# Side-chain substitutions in a nanobody against a RelE/ParE family toxin

A largely helical surface that mixes aromatic and aliphatic side chains with charges of both signs poses a chemical problem: a binder must cover the nonpolar groups without burying the charges unpaired. The target here, a type II toxin-antitoxin system RelE/ParE family toxin from Hyphomicrobiales, presented such a surface to a nanobody (VHH).

Target sequence: MECRIVFHAKAEAELEQLYEDIAERASPAVAWNFVVGIRDHCLGLSTFPQRGTERVEIMPGLRIIGYRRAVSIVFAVDGERVLILGIFYAGRNITPELLEERL

Starting nanobody: QWQLVESGGGLVQAGGSLRLSCTASGFTGGLGITAWYRQTAGNEREWVAFITSSGNPDYAKSVKGRFTISRDNAKNTVYLQMNSLKPEDTAVYYCATIPLNFSSKPNNHWGQGTPVTVSS

Folding the sequences together gives this model.
């Protein structure tokens, strides 16, 4: 059974901020393609939700996958859904404080 | 099944105004980041404007100050108000969206397009 992909409101805001950042620094076309790529990468979790690295040292059940070595996608599996918790530039230090209100 | 439909195009004199609409149906999570693009024959689609789900807009330099993008979440619709139209605005206008809350990849993120002709 495929899981539903659901974005937390803060993850959606981070994705939209990423769009705005790339659109200003490169172009709207580059930004659009990058954001669509992230969204499509997240869709892969619908059939393979146990993908990526579990980061128990941050929070139990938290998983992270990368996108193009530029972005980290932070998620958790909750029943029949995958909750996308955060979208961050690669190298960002992801801490429990950053995510605590999103679970 | 979900659909994205543009409307509001037509013929208008230079200096005139048109309001384009982009309406979605079948989207369980509604419209996400939504953009307008335009295309003339033989050219690639050119970005015109976008609006985030929270309503933050941005515009291509060529239309800034003349076009306004807005959204009505109750109607699941994004609008492009085009004022002070010029002949170079003549194109087929397309909307596109990045929906975020679905279980499978949609076939098409673009509508069918609505033609706009601005005569001098």
């Amino acid at each position: 059974m495929e899981c539903r992909i659901v974005f937390h409101a803060k993850a959606e805001a981070e994705l939209e901020q990423l769009y705005e950042d790339i659109a200003e620094r490169a172009s709207p076309a580059v930004a659009w393609n990058f954001v669509v790529g992230i969204r499509d990468h997240c869709l892969g979790l619908s059939t393979f939700p146990q993908r990526g690295t579990e980061r128990v040292e941050i929070m139990p059940g938290l998983r992270i996958i990368g996108y193009r070595r530029a972005v980290s996608i932070v998620f958790a599996v909750d029943g029949e859904r995958v909750l996308i918790l955060g979208i961050f530039y690669a190298g960002r230090n992801i801490t429990p404080e950053l995510l605590e209100e999103r679970l | 099944q979900w659909q994205l439909v543009e409307s509001g195009g037509g013929l208008v004199q230079a200096g005139g105004s048109l309001r384009l609409s982009c309406t979605a149906s079948g989207f369980t999570g509604g419209l996400g980041i939504t953009a307008w693009y335009r295309q003339t024959a033989g050219n690639e689609r050119e970005w015109v404007a976008f609006i985030t789900s929270s309503g933050n807009p941005d515009y291509a330099k060529s239309v800034k100050g003349r076009f306004t993008i807005s959204r009505d979440n109750a109607k699941n619709t994004v609008y492009l108000q085009m004022n002070s139209l010029k002949p170079e605005d003549t194109a087929v206008y397309y909307c596109a969206t990045i929906p975020l809350n679905f279980s499978s990849k949609p076939n098409n993120h673009w509508g069918q397009g609505t033609p706009v002709t601005v005569s001098s």

Every structure and effect described here came from a computational prediction of the complex, and none was measured. Each mutant was made from and compared with the baseline, the best design up to that point. All mutations were in the nanobody, and numbering is sequential along each chain rather than by an antibody scheme.

## 1. I to W at position 98

I to W at position 98 was a predicted loss and was dropped. This CDR3 isoleucine had rested against target W32, V35, V36 and R39. With tryptophan, the nanobody could not be placed reliably, possibly because the indole was too large for that patch.

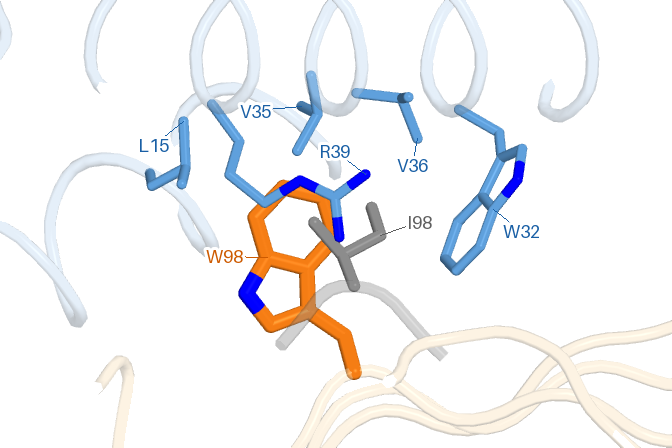
I to W at position 98, with the old side chain gray, the new one orange, and target L15, W32, V35, V36 and R39 blue. Only one of the repeated predictions is pictured each time, with dashes for its possible hydrogen bonds; the text goes by what most predictions agree on, which may be fewer bonds.

## 2. T to A at position 34

T to A at position 34, in CDR1, scored level with the baseline and was not kept. Threonine had only grazed target W32, so alanine probably gave up little. Elsewhere, binder F102 and N108 gained contacts with target I5 and R39, respectively, while binder F50 left target E20.

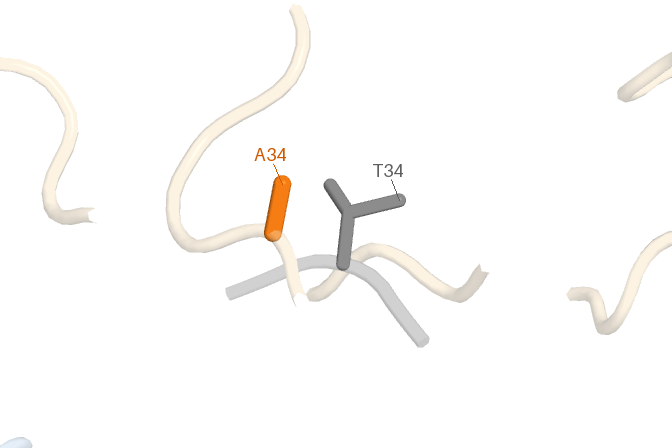
T to A at position 34, with no target residue near enough to be drawn.

## 3. F to E at position 102

The calculation favored F to E at position 102, and this mutant became the baseline. The CDR3 phenylalanine had lain against target R39 and L43, whereas glutamate made no lasting contact. Binder L100 reached R39, but binder K105 lost its salt bridge to target D40. These contacts did not readily explain the gain.

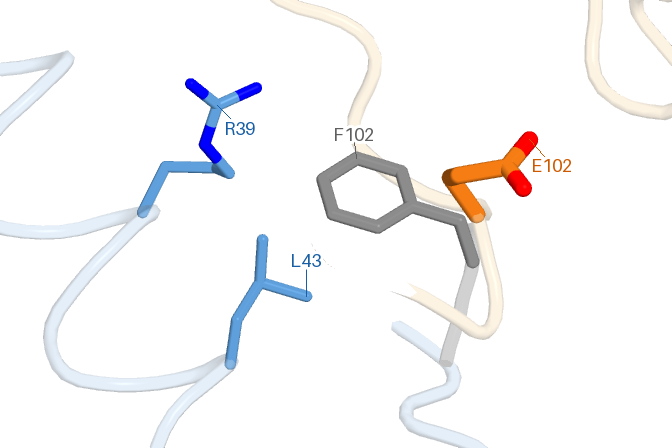
F to E at position 102, with target R39 and L43.

## 4. P to W at position 99 and L to H at position 100

Together, P to W at position 99 and L to H at position 100 gave a large predicted loss, and neither was kept. In CDR3, the P99 backbone had hydrogen-bonded to target R39, and L100 had contacted target F7, E12, L15 and R39. The mutant had no dependable modelled orientation. Histidine may have suited the leucine's partly nonpolar site poorly, but the two effects could not be separated.

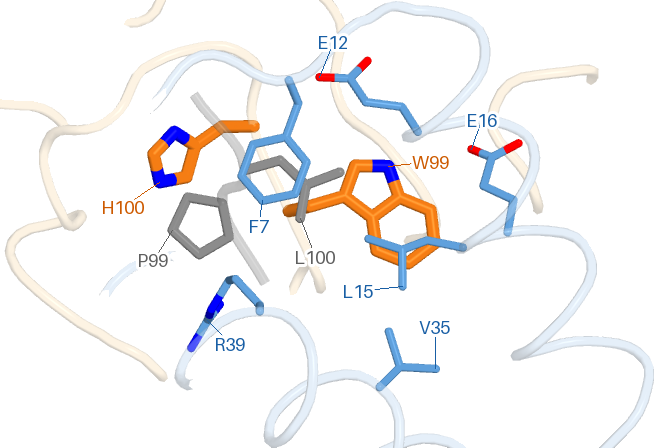
P to W at position 99 and L to H at position 100, with target F7, E12, L15, E16, V35 and R39.

## 5. N to M at position 56

N to M at position 56 made a poorer predicted binder, leaving the baseline unchanged. The CDR2 asparagine had hydrogen-bonded to target E20, which methionine merely brushed. Removing a donor beside a carboxylate was the likely cost.

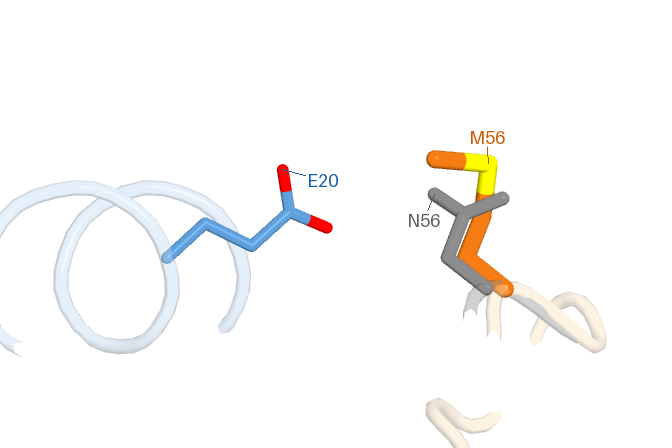
N to M at position 56, with target E20.

## 6. P to E at position 106

P to E at position 106 was predicted to be neutral and was not adopted. This CDR3 proline had made only glancing contact with target R39, and glutamate found no consistent partner, suggesting a peripheral position.

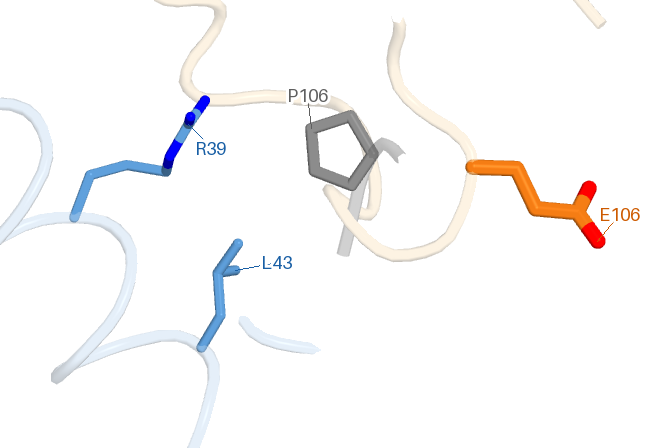
P to E at position 106, with target R39 and L43.

## 7. S to R at position 53

S to R at position 53 was expected to help and was carried forward. This CDR2 residue kept its backbone hydrogen bond to target E16 and exchanged a side-chain bond to E16 for a salt bridge with target E12. Binder S54 gained a hydrogen bond to E16. Arginine's reach and charge plausibly let the loop pair with both acidic residues.

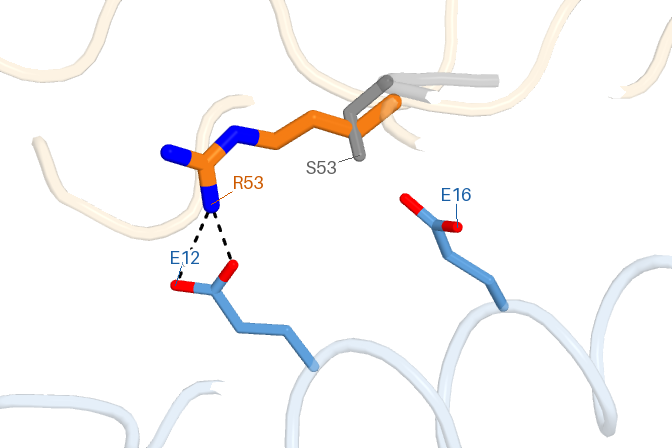
S to R at position 53, with target E12 and E16.

## 8. I to W at position 98

Repeated on the updated baseline, I to W at position 98 scored far below it and was dropped. Isoleucine had still contacted target W32, V35, V36 and R39, and tryptophan again left the complex uncertain. The mutations at positions 53 and 102 had apparently made no room for it.

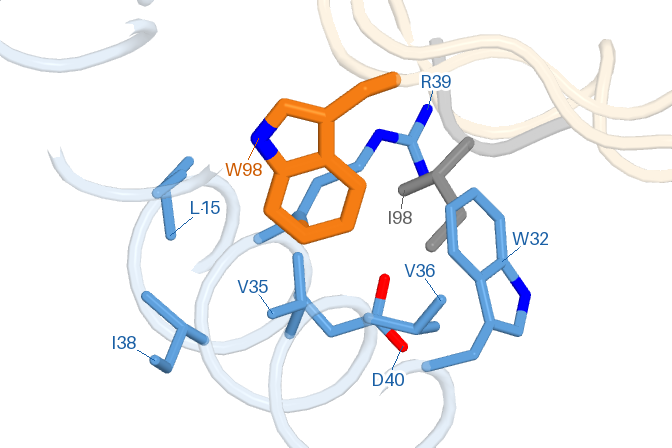
I to W at position 98, with target L15, W32, V35, V36, I38, R39 and D40.

## 9. I to L at position 98

I to L at position 98 was strongly disfavored by the calculation, so isoleucine stayed. Leucine retained target V35, V36 and R39 but lost W32, and a new contact between binder N101 and target F7 did not compensate. Because the two side chains are isomers, the result pointed to a need for shape as well as hydrophobicity.

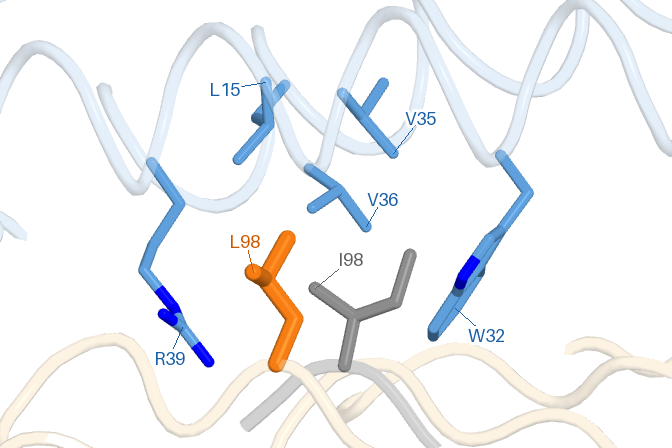
I to L at position 98, with target L15, W32, V35, V36 and R39.

## 10. T to Y at position 52 and S to R at position 54

Combining T to Y at position 52 with S to R at position 54 gave a much poorer predicted binder, which was discarded. In CDR2, T52 had sat against target E16 and E20, while S54 had hydrogen-bonded to E16 through backbone and side chain. No reliable arrangement emerged for the mutant. Either larger residue could have crowded this close approach to the helix.

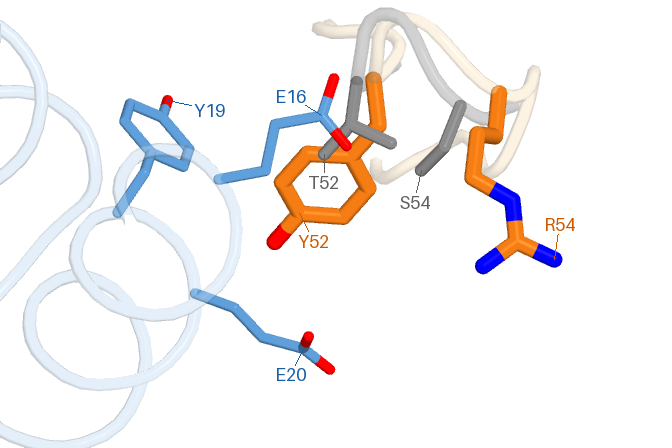
T to Y at position 52 and S to R at position 54, with target E16, Y19 and E20.

## 11. F to I at position 50

F to I at position 50 was a predicted gain and entered the baseline. The CDR2 phenylalanine had touched target Y19, E20 and A23, whereas isoleucine met Y19, P28 and W32. Binder Y37 gained packing and a hydrogen bond with W32, and binder W47 reached target A29, although binder P99 and L100 loosened their hold on target R39. The smaller side chain may have let the framework settle against the nonpolar surface around W32.

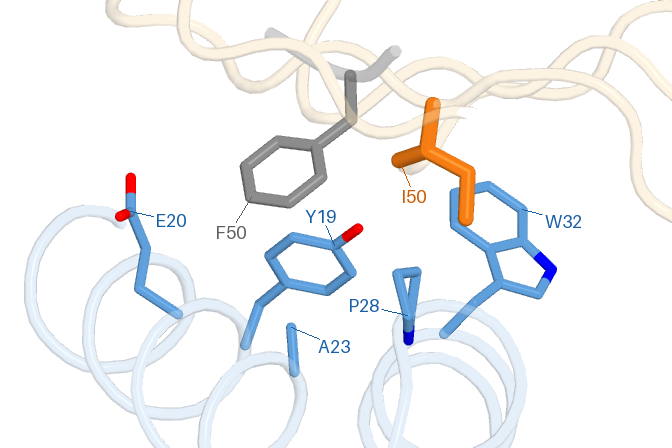
F to I at position 50, with target Y19, E20, A23, P28 and W32.

## 12. P to Y at position 99 and S to K at position 104

The mutant with P to Y at position 99 and S to K at position 104 scored above the baseline, and both CDR3 mutations were kept. Proline had by then only skimmed target R39, whereas Y99 lay against it and bonded to it through the backbone. Binder L100 regained R39, and binder N101 gained packing with target F7. Position 104 lost a faint contact with target E2. The contacts suggested tyrosine as the contributor, but neither mutation was tested alone.

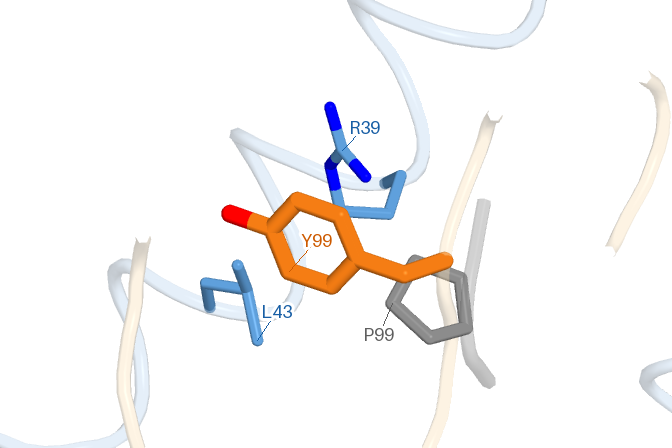
P to Y at position 99, with target R39 and L43.

## 13. N to G at position 56 and Y to F at position 99

N to G at position 56 with Y to F at position 99 was expected to hurt, and the pair was set aside. Glycine lost a marginal contact with target E20. Phenylalanine kept the backbone bond to target R39 but no longer lay against it, and binder N101 lost its packing with target F7. The missing hydroxyl, a more flexible CDR2, or both could have been responsible.

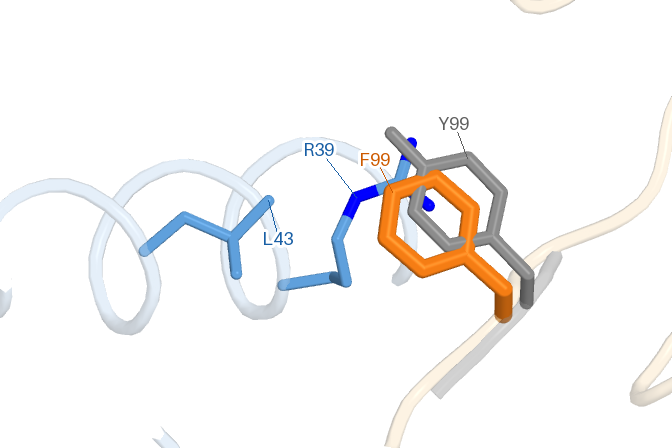
Y to F at position 99, with target R39 and L43.

## 14. D to Y at position 58

D to Y at position 58 made no appreciable predicted difference, and aspartate remained. This CDR2 residue had hydrogen-bonded to target Y19 and touched P28, while tyrosine lay across target Y19, A23 and P28. The added packing may have roughly repaid the lost bond.

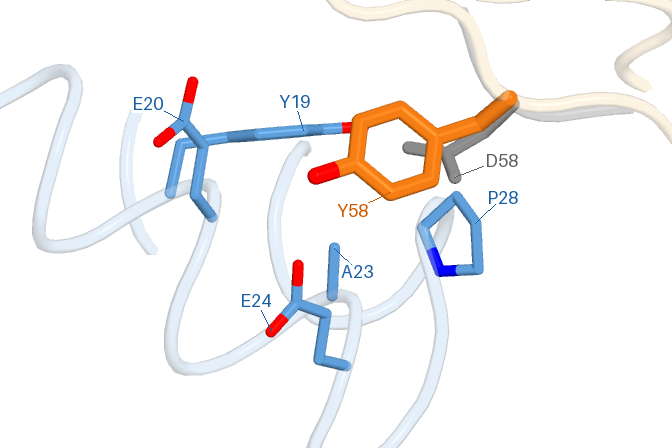
D to Y at position 58, with target Y19, E20, A23, E24 and P28.

## 15. T to R at position 34

T to R at position 34 brought a large predicted loss and was rejected. Both side chains made only marginal contact with target W32, but the nanobody shifted on the target. Binder T52 lost its hydrogen bond and packing with target E16, and binder R53 switched its salt bridge from target E12 to E16. Since alanine had been tolerated, arginine's bulk or charge probably acted indirectly by displacing CDR2.

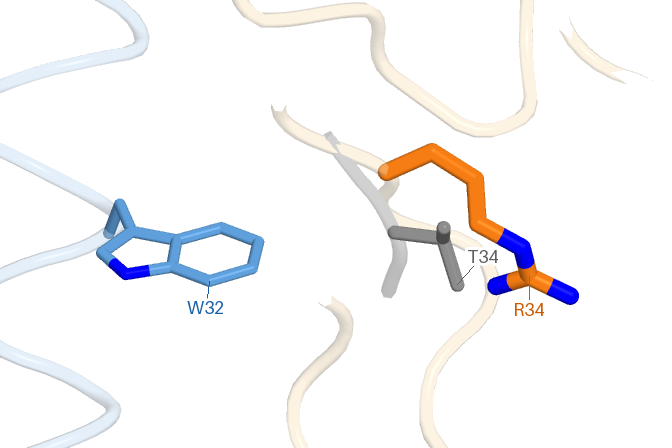
T to R at position 34, with target W32.

## 16. I to V at position 33 and N to D at position 56

The calculation strongly disfavored I to V at position 33 combined with N to D at position 56, and the baseline stood. In CDR1, valine kept target W32 but contacted E16 in place of Y19. Aspartate put a negative charge near target E20, and binder T52 and S54 lost their hydrogen bonds to E16. Charge repulsion was a plausible cause, though the shorter side chain at position 33 may also have mattered.

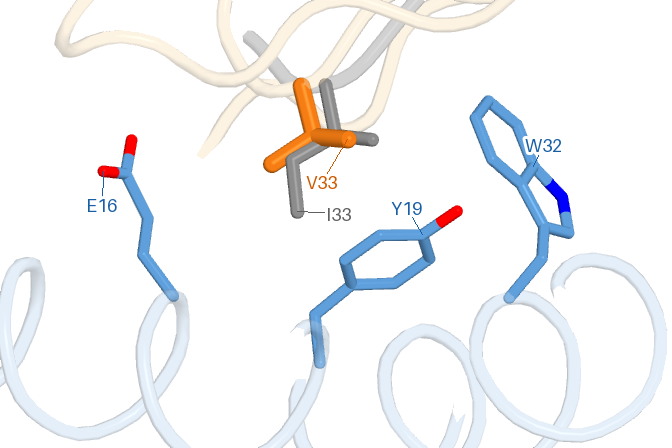
I to V at position 33, with target E16, Y19 and W32.

## 17. I to T at position 98

I to T at position 98 scored below the baseline and was not kept. Threonine held target W32 and V36 but lost V35 and R39. Binder T97 gained a backbone bond to R39 as binder Y99 lost both its contacts there, and binder R53 lost its backbone bond to target E16. Although branched like isoleucine, threonine was probably too small and polar to fill the site.

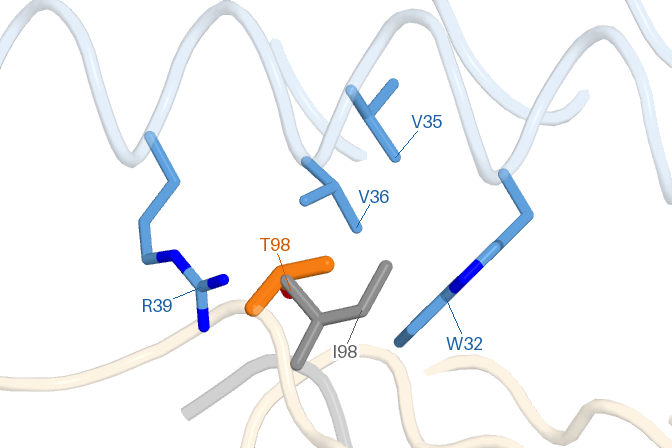
I to T at position 98, with target W32, V35, V36 and R39.

## 18. I to E at position 98

I to E at position 98 was expected to hurt greatly and was discarded. Glutamate still touched target W32, V35, V36 and R39 and added a backbone hydrogen bond to R39, but binder Y99 and L100 lost their packing against that arginine. Placing a carboxylate among nonpolar side chains, with no salt bridge, probably carried a heavy desolvation cost.

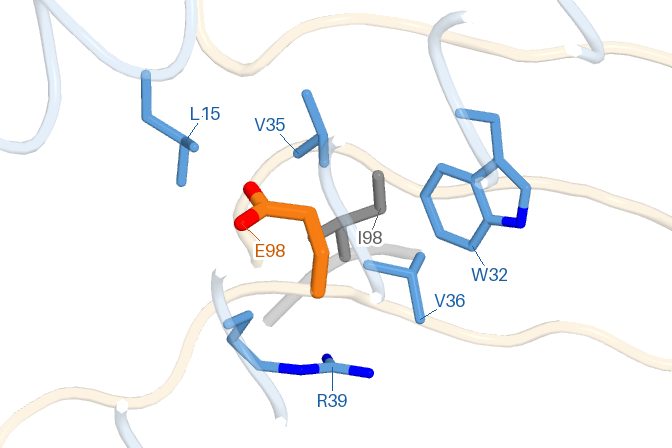
I to E at position 98, with target L15, W32, V35, V36 and R39.

## 19. T to W at position 52

T to W at position 52 yielded a far poorer predicted binder and was not retained. Threonine had hydrogen-bonded to target E16 and rested against E16 and Y19. Tryptophan spread onto target L15 and V35 as well but gave up the bond. Although binder N56 gained a bond to E16, binder I33, W47 and I50 lost target Y19, A29 and P28, respectively, suggesting that the indole wedged the neighboring surfaces apart.

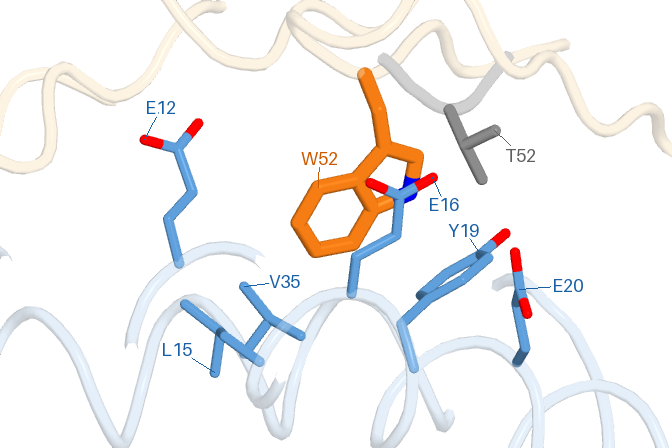
T to W at position 52, with target E12, L15, E16, Y19, E20 and V35.

## The resulting design and the target's preferences

The best design was mutant 12, a far better predicted binder than the start, with a confidently modelled interface. It carried F to I at position 50, S to R at position 53, P to Y at position 99, F to E at position 102 and S to K at position 104.

Final nanobody: QWQLVESGGGLVQAGGSLRLSCTASGFTGGLGITAWYRQTAGNEREWVAIITRSGNPDYAKSVKGRFTISRDNAKNTVYLQMNSLKPEDTAVYYCATIYLNESKKPNNHWGQGTPVTVSS

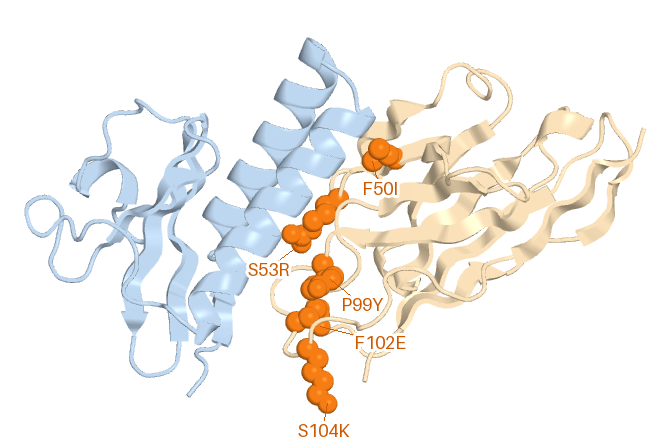
The whole final complex, with the target pale blue, the nanobody pale orange, and side chains that differ from the start as orange spheres.

The predictions favored a closely fitted nonpolar core around target W32. Binder I98 spanned W32, V35, V36 and R39 and was preferred to tryptophan, leucine, threonine and glutamate. Binder I33, A35, I50 and A96 also met W32, with isoleucine preferred to phenylalanine at position 50, while binder W47 covered target P28 and A29.

Toward the acidic target residues E12 and E16, the predictions favored arginine at binder position 53, flanked by small hydrogen-bonding residues at 52 and 54. Asparagine was preferred to methionine at 56, near target E20. In the favored CDR3, Y99 and L100 lay against target R39, and N101 hydrogen-bonded to target E12 and the backbone of target F7. Glutamate was preferred to phenylalanine at binder position 102 without a clear structural reason, and positions 58 and 106 tolerated the one replacement tried at each.

The calculations argued against bulky residues at binder positions 34, 52 and 98, negative charge at 98 and, less certainly, negative charge at 56. Overall, they favored side chains that matched the local shape and charge of the target without displacing their neighbors.